The target is the DNA repair protein RadC from Eubacteriales.

Target sequence: MGVHRNCCREGGMNMKIISYNLELDEERKPMLVKDFMCDYNVMHPDPESIYKMMSEVFHADRLAEERAWLISMNTKLEPKGIFEVSHGKINQSLIGIQEIFTRLLLSGGNHFVIVHNHPSGNPIPSNADYEITNRLIEAGKVMDIKLEDHIVIGDNSHPYFSMREHEPNIFS

Starting binder sequence: MDDEFSGFITYEDEDGNIVNLFKLSLEELKELRELVKEELEERDDEEEQLYYSEFIVVLDELIRRKQ

Predicted structure:
């Protein structure tokens, strides 16, 4: 089902990073399908560790187009799976949030991190990035699934911006 | 004040009306679920089918919580 990528390193590896897609089953219900997986060193839930994993596995610091990812996590903040999610197709704040929570529900996630990149190399979030972050936080309160951080990835000169680091009160 | 923006999972119907899923009653959630299911069944495009099926997953969870 999944495809292994050469981005993985052997020796010292102690976890697997699994990227998922959704497909529809015969009853038109979404189901998780592995996209790829690779062996990886430990990813800790802090922004620098997440940035390193996203750069090494997904090449997020060097993509030519803007992309976004959901990292679904268990109660210990260990990754359960990673999903590329739609961006640029969001009708402002009205679409896309069901996409996030569907994947969290299907993967059994209790916590999550949102990551996206700025191909310009400037990781400073836009106002729209904060608006969607606030909506995800509020929806998470209803669904009992907590947004831990929203991380914007730049380039080698400005690697990332963690919203939790700069605006911790919105994540309390 | 305007309660439709207090919820953060919303559905836009064919008439452009915005529905806040978190404000719906159990009966309204069940009714919306059936309407969304009809939309899913009418669409031939796989991307549109996934879009509607995602709402059904969320609606089923909200229904479960209110039962």
């Amino acid at each position: 089902m999944g495809v292994h990528r050469n981005c993985c390193r052997e020796g010292g590896m102690n976890m697997k990073i699994i990227s998922y897609n959704l497909e529809l089953d015969e009853e038109r219900k979404p189901m998780l399908v592995k996209d790829f997986m690779c062996d990886y060193n430990v990813m800790h839930p802090d922004p620098e560790s997440i940035y390193k994993m996203m750069s090494e596995v997904f090449h997020a610091d060097r993509l030519a187009e803007e992309r976004a990812w959901l990292i679904s996590m268990n109660t210990k903040l260990e990754p359960k799976g990673i999903f590329e999610v739609s961006h640029g197709k969001i009708n402002q704040s009205l679409i896309g949030i069901q996409e996030i929570f569907t994947r969290l529900l299907l993967s059994g996630g209790n916590h999550f991190v949102i990551v996206h990149n700025h191909p310009s190399g400037n990781p400073i979030p836009s106002n729209a990035d904060y608006e969607i972050t606030n909506r995800l936080i509020e929806a998470g309160k209803v669904m009992d699934i907590k947004l831990e951080d929203h991380i914007v990835i730049g380039d080698n000169s400005h690697p990332y911006f963690s919203m939790r680091e700069h605006e911790p009160n919105i994540f309390s | 004040m305007d309660d439709e923006f207090s919820g953060f999972i919303t559905y836009e119907d064919e008439d452009g009306n915005i529905v806040n899923l978190f404000k719906l009653s159990l009966e309204e959630l069940k009714e919306l679920r059936e309407l969304v299911k009809e939309e899913l069944e009418e669409r031939d495009d796989e991307e549109e089918q996934l879009y509607y099926s995602e709402f059904i997953v969320v609606l089923d969870e909200l229904i479960r919580r209110k039962q």

All structures and binding effects described here were predicted by computation, not measured.

The first mutant changed arginine 43 to threonine in a loop of the starting binder, which served as the template. The result was a large predicted loss in binding. Neither side chain made a steady contact with RadC, and elsewhere binder Tyr51 and Glu54 gained packing against target Gln98 and Leu22, respectively. The contacts did not explain the loss.

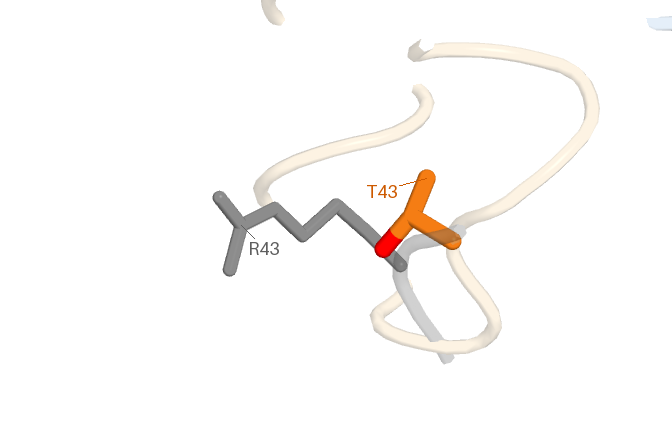
Arginine 43 to threonine, with the old side chain in gray and the new one in orange; target residues, blue in these close-ups, are too distant to be drawn here. Only one of the repeated predictions is pictured each time, with dashes for its possible hydrogen bonds; a bond that most other predictions lack is treated as absent in the text.

Mutation of leucine 40 to asparagine, in the binder's first helix, was computed to be unfavorable. Leu40 had packed against target Arg28, whereas Asn40 formed a backbone hydrogen bond with it, and binder Gln49 and Ser53 also gained contacts there. An arginine has a hydrocarbon stem beneath its charged tip, and nonpolar packing against it may have been worth more than the new polar interactions.

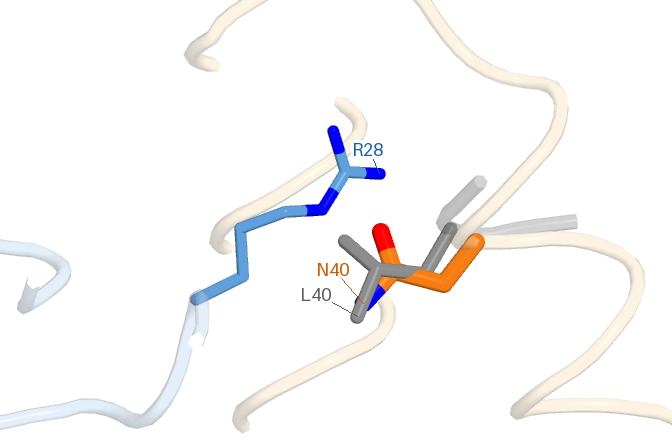
Leucine 40 to asparagine, beside target Arg28.

Changing phenylalanine 22 to leucine in a binder loop was predicted to impair binding. The phenyl ring had covered Ala139, Val142 and Met143, a nonpolar patch on a target helix, but leucine reached only Val142. Binder Glu54 and Phe55 also lost packing against target Glu99 and Gln98, respectively. Hydrophobic character alone was apparently insufficient without the reach of the ring.

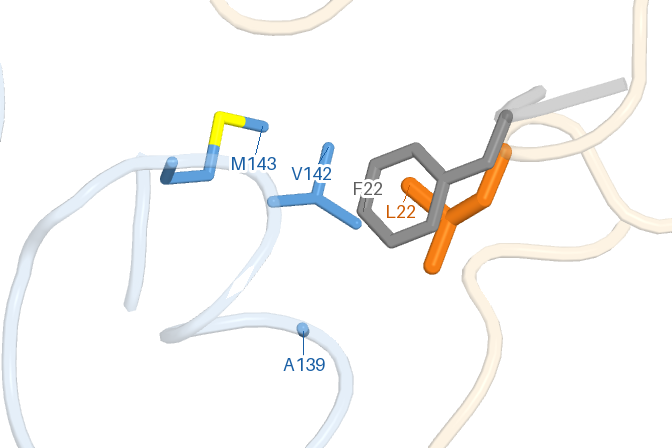
Phenylalanine 22 to leucine, with target Ala139, Val142 and Met143.

Phenylalanine 8 to leucine, in the binder's first strand, gave a predicted loss. Phe8 had rested against target Arg135 and Glu138, which Leu8 only grazed. The branched side chain may have fitted poorly beside these charged residues, retaining much of the bulk of phenylalanine with little of its packing.

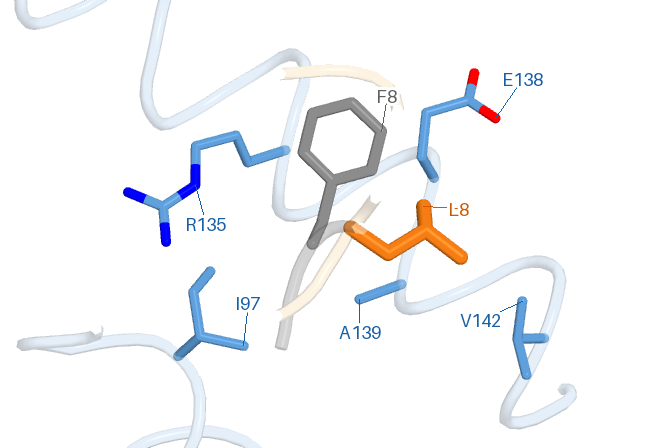
Phenylalanine 8 to leucine, with target Ile97, Arg135, Glu138, Ala139 and Val142.

The mutation of binder phenylalanine 22 to tryptophan was computed to be strongly unfavorable. Trp22 still contacted target Ala139, Val142 and Met143, so the loss did not come from leaving the patch. As in the leucine mutant at this position, binder Glu54 and Phe55 lost packing against target Glu99 and Gln98. The larger indole ring may have been harder to accommodate, although the contacts did not establish this.

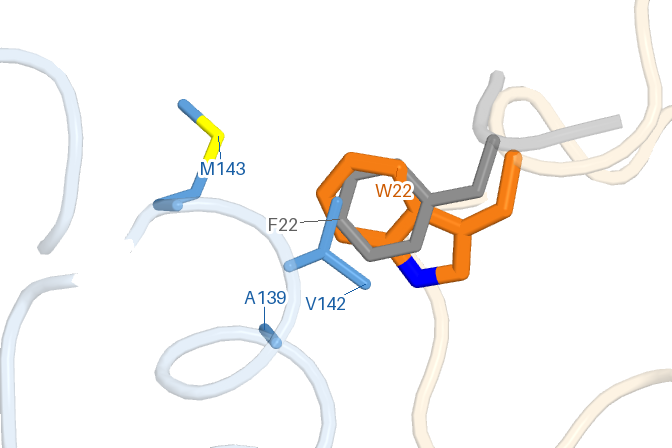
Phenylalanine 22 to tryptophan, against target Ala139, Val142 and Met143.

Replacing glutamate 61 with methionine in the binder's second helix produced a large predicted loss. Glu61 had packed against target Leu105 and Met143, neighbors that might seem to suit a nonpolar residue. The mutant could not be placed on the target with confidence, however, so its contacts were unknown. Glutamate may have suited the site by offering methylene groups for packing while leaving its carboxylate in water.

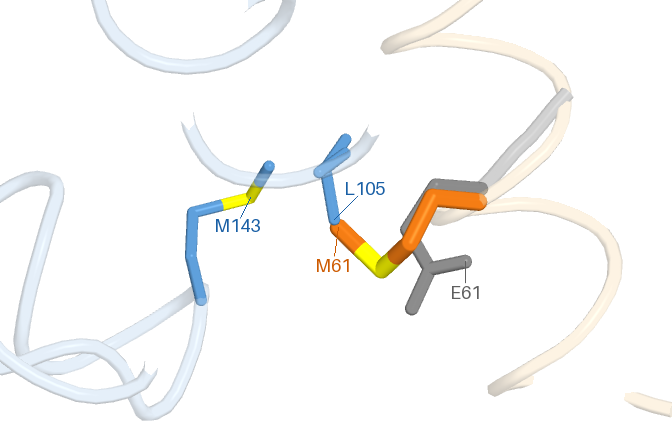
Glutamate 61 to methionine, near target Leu105 and Met143.

Phenylalanine 22 to valine in the binder was predicted to impair binding. Like leucine, valine kept the contact with target Val142 and gave up Ala139 and Met143. Taken together, the mutants at this position suggested a requirement for shape, since smaller aliphatic residues covered too little and a larger aromatic residue covered the patch without benefit.

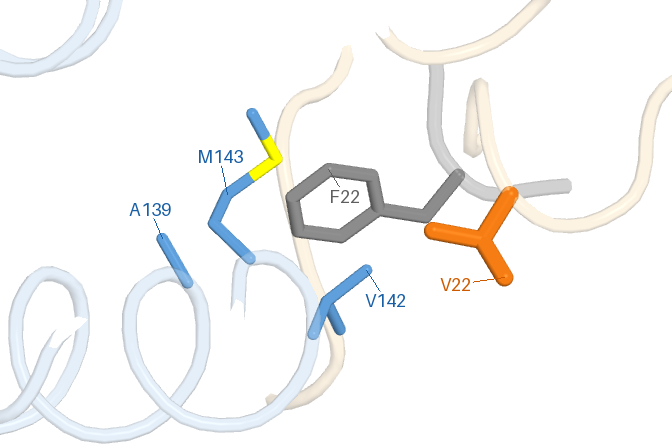
Phenylalanine 22 to valine, with target Ala139, Val142 and Met143.

A predicted loss followed the mutation of threonine 10 to lysine in the binder's first strand. Thr10 had formed a hydrogen bond to the backbone of target Leu94, while Lys10 found no lasting partner. Packing also shifted in the second helix, where binder Tyr51 moved from target Ile95 to Gln98. A short hydroxyl-bearing side chain was probably better placed to meet the target backbone than a long, flexible one.

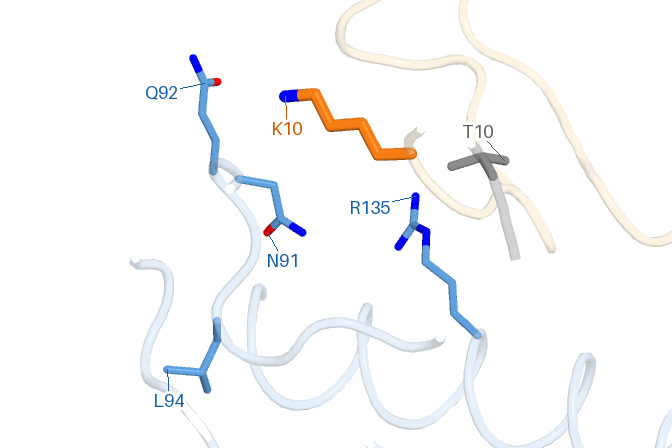
Threonine 10 to lysine, with target Asn91, Gln92, Leu94 and Arg135.

Serine 53 to threonine, in the binder's second helix, was computed to be highly unfavorable. Ser53 had packed against Pro30 in a target strand, and the mutant yielded no reliable model of the complex. Threonine adds only a methyl group, but branching so near the backbone may have crowded this close contact or strained the helix.

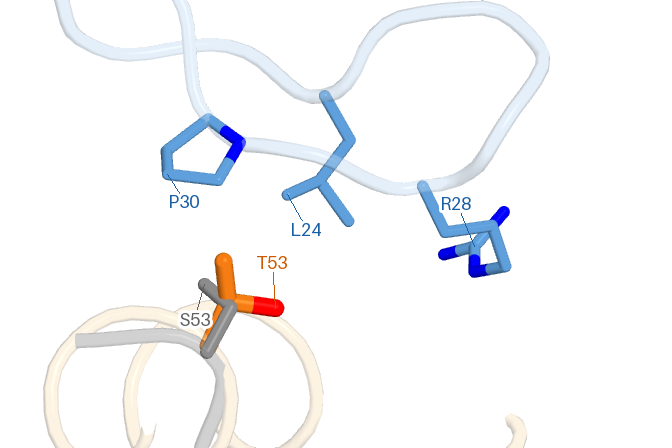
Serine 53 to threonine, with target Leu24, Arg28 and Pro30.

Mutation of phenylalanine 55 to tyrosine, in the same binder helix, was predicted to improve binding. Phe55 had packed against target Gln98, and Tyr55 preserved that packing while adding a hydrogen bond to the same residue. A glutamine amide is a good partner for a phenolic hydroxyl, and this bond was the likely source of the gain. It evidently outweighed the loss of packing between binder Tyr51 and target Ile95, and a close approach of like charges on binder Glu54 and target Glu99. This mutant became the template.

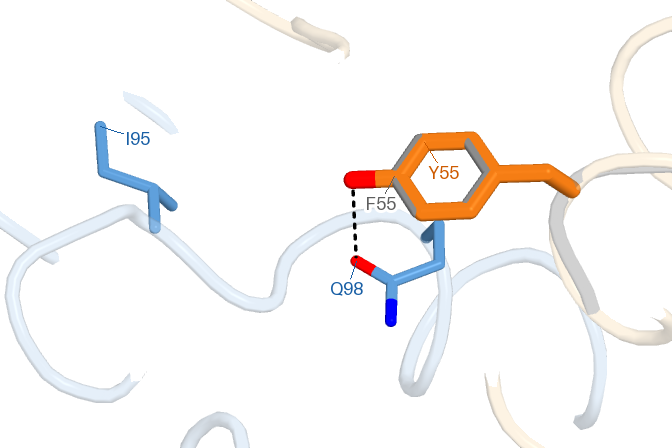
Phenylalanine 55 to tyrosine, with target Ile95 and Gln98.

On the Tyr55 template, glutamate 48 to asparagine in the second helix gave a large predicted loss. Glu48 had no persistent contact with the target, and Asn48 merely brushed target Ile90. Farther away, binder Ile9 lost its packing against target Phe101, although the like-charge approach at binder Glu54 was relieved. Asparagine supports helices less well than glutamate and may have unsettled the binder, but the local contacts offered little explanation.

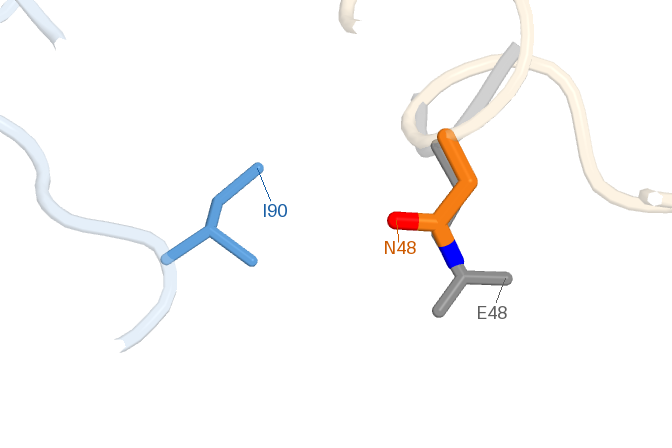
Glutamate 48 to asparagine, near target Ile90.

Changing phenylalanine 8 to alanine in the binder's first strand was computed to be favorable. In this template Phe8 had packed against target Arg135, whereas Ala8 made only glancing contact with Arg135 and Ile97. The gain therefore did not come from added packing at this position. A methyl group may have let the strand settle against the target in a way that neither phenylalanine nor leucine allowed, though leucine had been tested on the earlier template. The mutant carrying both Ala8 and Tyr55 became the template.

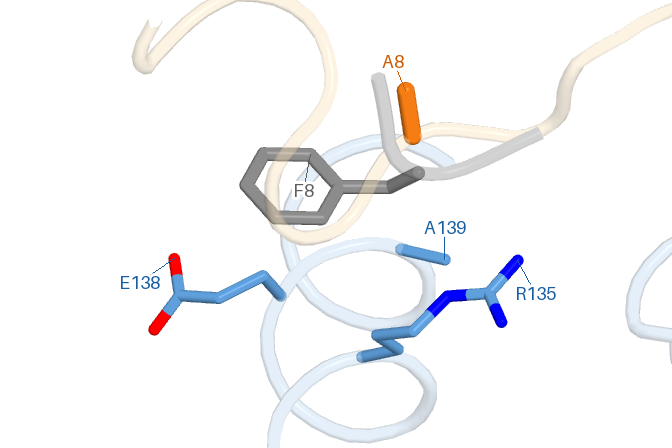
Phenylalanine 8 to alanine, with target Arg135, Glu138 and Ala139.

Binder leucine 40 to asparagine, made this time on the Ala8 and Tyr55 template, was predicted to impair binding. The leucine's packing against target Arg28 disappeared, and Asn40 made no stable contact in its place. Binder Gln49 gained a hydrogen bond to Arg28, apparently without compensating. The agreement between templates supported a preference for nonpolar packing at position 40.

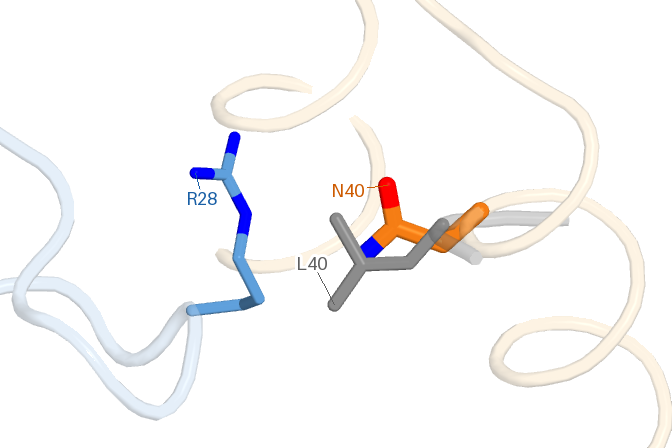
Leucine 40 to asparagine on the updated template, beside target Arg28.

Isoleucine 9 to leucine, in the binder's first strand, left predicted binding essentially unchanged. Ile9 had packed against target Ile97, Gln98 and Phe101, and Leu9 retained Ile97 and Gln98 only. Binder Gly7 lost a backbone hydrogen bond with target Ala139, while Ala8 gained packing against target Glu138 and Ala139. These changes seemed to offset one another, and the template kept Ile9.

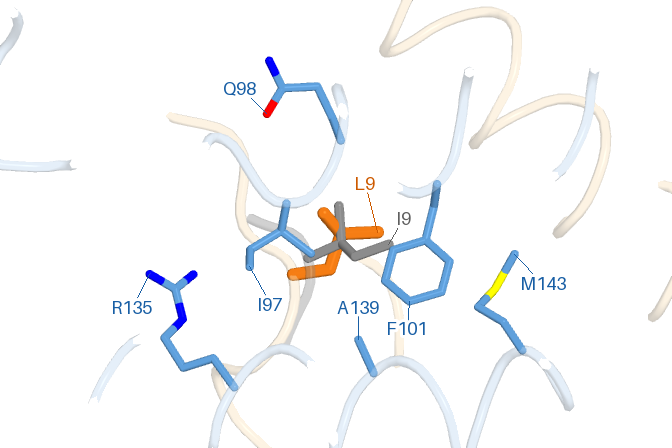
Isoleucine 9 to leucine, with target Ile97, Gln98, Phe101, Arg135, Ala139 and Met143.

On the same template, binder phenylalanine 22 to tryptophan resulted in a predicted loss. The penalty was less severe than on the starting design. Both rings contacted target Ala139, Val142 and Met143, and no contact was lost elsewhere, leaving the outcome without a clear structural cause. Touching the same residues evidently did not guarantee an equally good fit.

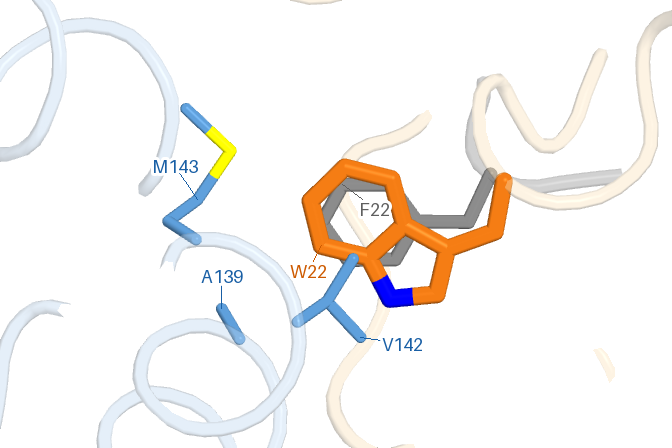
Phenylalanine 22 to tryptophan on the updated template, with target Ala139, Val142 and Met143.

Glutamate 61 to leucine, in the binder's second helix, was computed to be unfavorable. In this template Glu61 had packed against target Leu105, and Leu61 extended the contact to Met143. Additional nonpolar contact thus brought no advantage. Since methionine had also fared poorly, the charge or polarity of glutamate probably mattered here, although no specific polar partner on the target was evident.

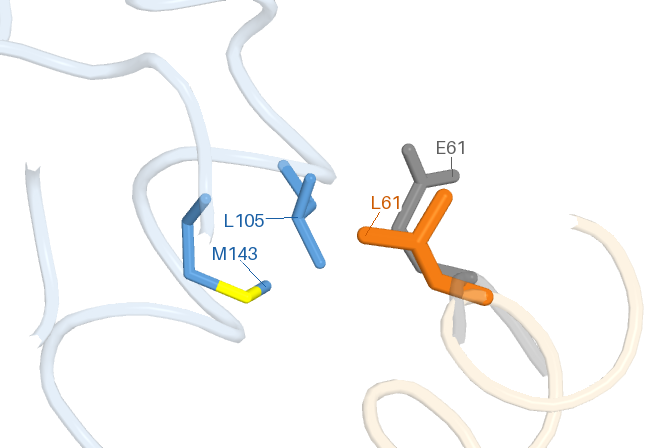
Glutamate 61 to leucine, with target Leu105 and Met143.

Mutation of glycine 7 to alanine, in the loop before the binder's first strand, was predicted to impair binding severely. The backbone of Gly7 had been hydrogen-bonded to that of target Ala139. Ala7 lost this bond and only skimmed target Arg135, while binder Ile9 came away from target Gln98 and Phe101. Glycine permits close approaches and backbone angles that other residues disfavor, so even a methyl group may have displaced the adjoining strand.

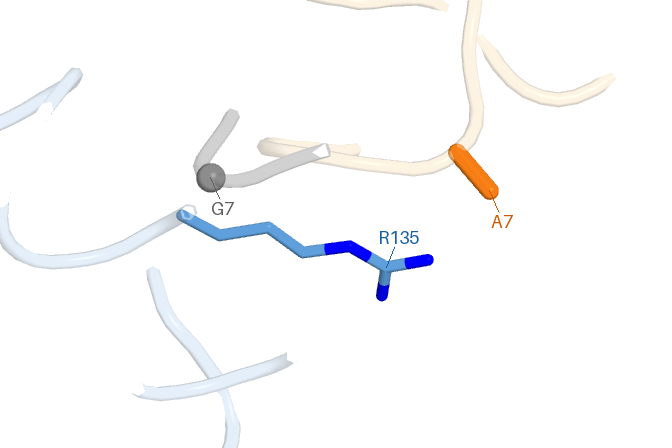
Glycine 7 to alanine near target Arg135, with the old binder superimposed on the new pose.

A large predicted loss accompanied glutamate 54 to isoleucine in the binder's second helix. Glu54 had formed a hydrogen bond with target Gln98, a backbone hydrogen bond with Thr102 and a salt bridge with Arg103, and had packed against Glu99 and Thr102. The mutant's binding mode could not be predicted with confidence. Isoleucine cannot supply a salt bridge or side-chain hydrogen bond, and losing these probably cost more than was saved by removing the repulsion with target Glu99.

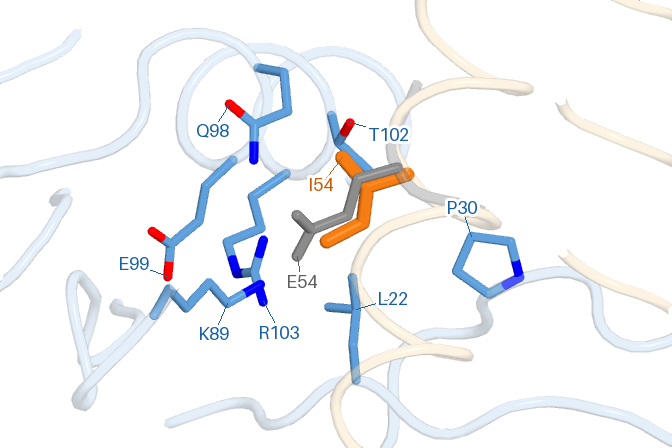
Glutamate 54 to isoleucine, superimposed on the template's pose, with target Leu22, Pro30, Lys89, Gln98, Glu99, Thr102 and Arg103.

The best design overall carried two mutations, phenylalanine 55 to tyrosine and phenylalanine 8 to alanine. It showed a large predicted gain in binding over the starting design, and its interface was modelled with confidence.

Final binder sequence: MDDEFSGAITYEDEDGNIVNLFKLSLEELKELRELVKEELEERDDEEEQLYYSEYIVVLDELIRRKQ

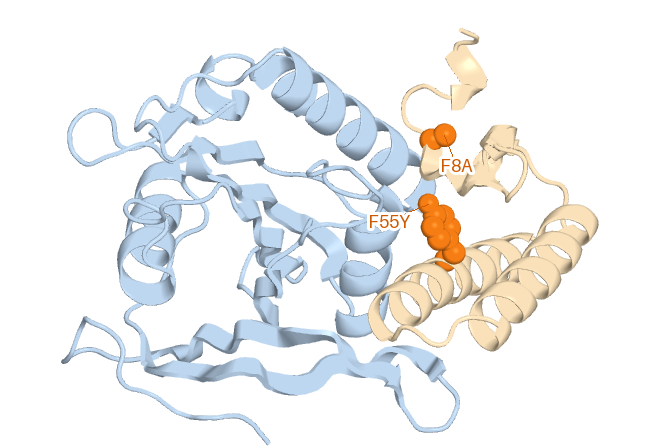
The final complex, with the target in pale blue, the binder in pale orange and the side chains that differ from the start as orange spheres.

Against the RadC helix bearing Gln98, Thr102 and Arg103, the predictions favored a binder helix that combined packing with well-placed polar groups. Binder Glu54 supplied a salt bridge and hydrogen bonding, and Tyr55 both packed against and hydrogen-bonded to target Gln98. Binder Val57 and Val58 provided nonpolar contact alongside them, and Arg65 bonded to the backbone of target Val142 and Met143, although these positions were not varied.

At the target patch of Ala139, Val142 and Met143, the predictions favored phenylalanine at binder position 22 over both smaller and larger residues. Nearby they favored glycine at 7 for backbone contact, alanine at 8, isoleucine or leucine at 9 against target Ile97, and threonine over lysine at 10. Along the target strands, they favored leucine at binder position 40 against Arg28 and a small, unbranched serine at 53 against Pro30.

The changes to avoid, by these predictions, were nonpolar replacements for binder Glu54 or Glu61, added bulk at positions 7 and 53, and a polar residue such as asparagine in place of Leu40. Binder Arg43 and Glu48 were also best retained, since replacing either brought a large predicted loss even though neither held a steady contact with RadC.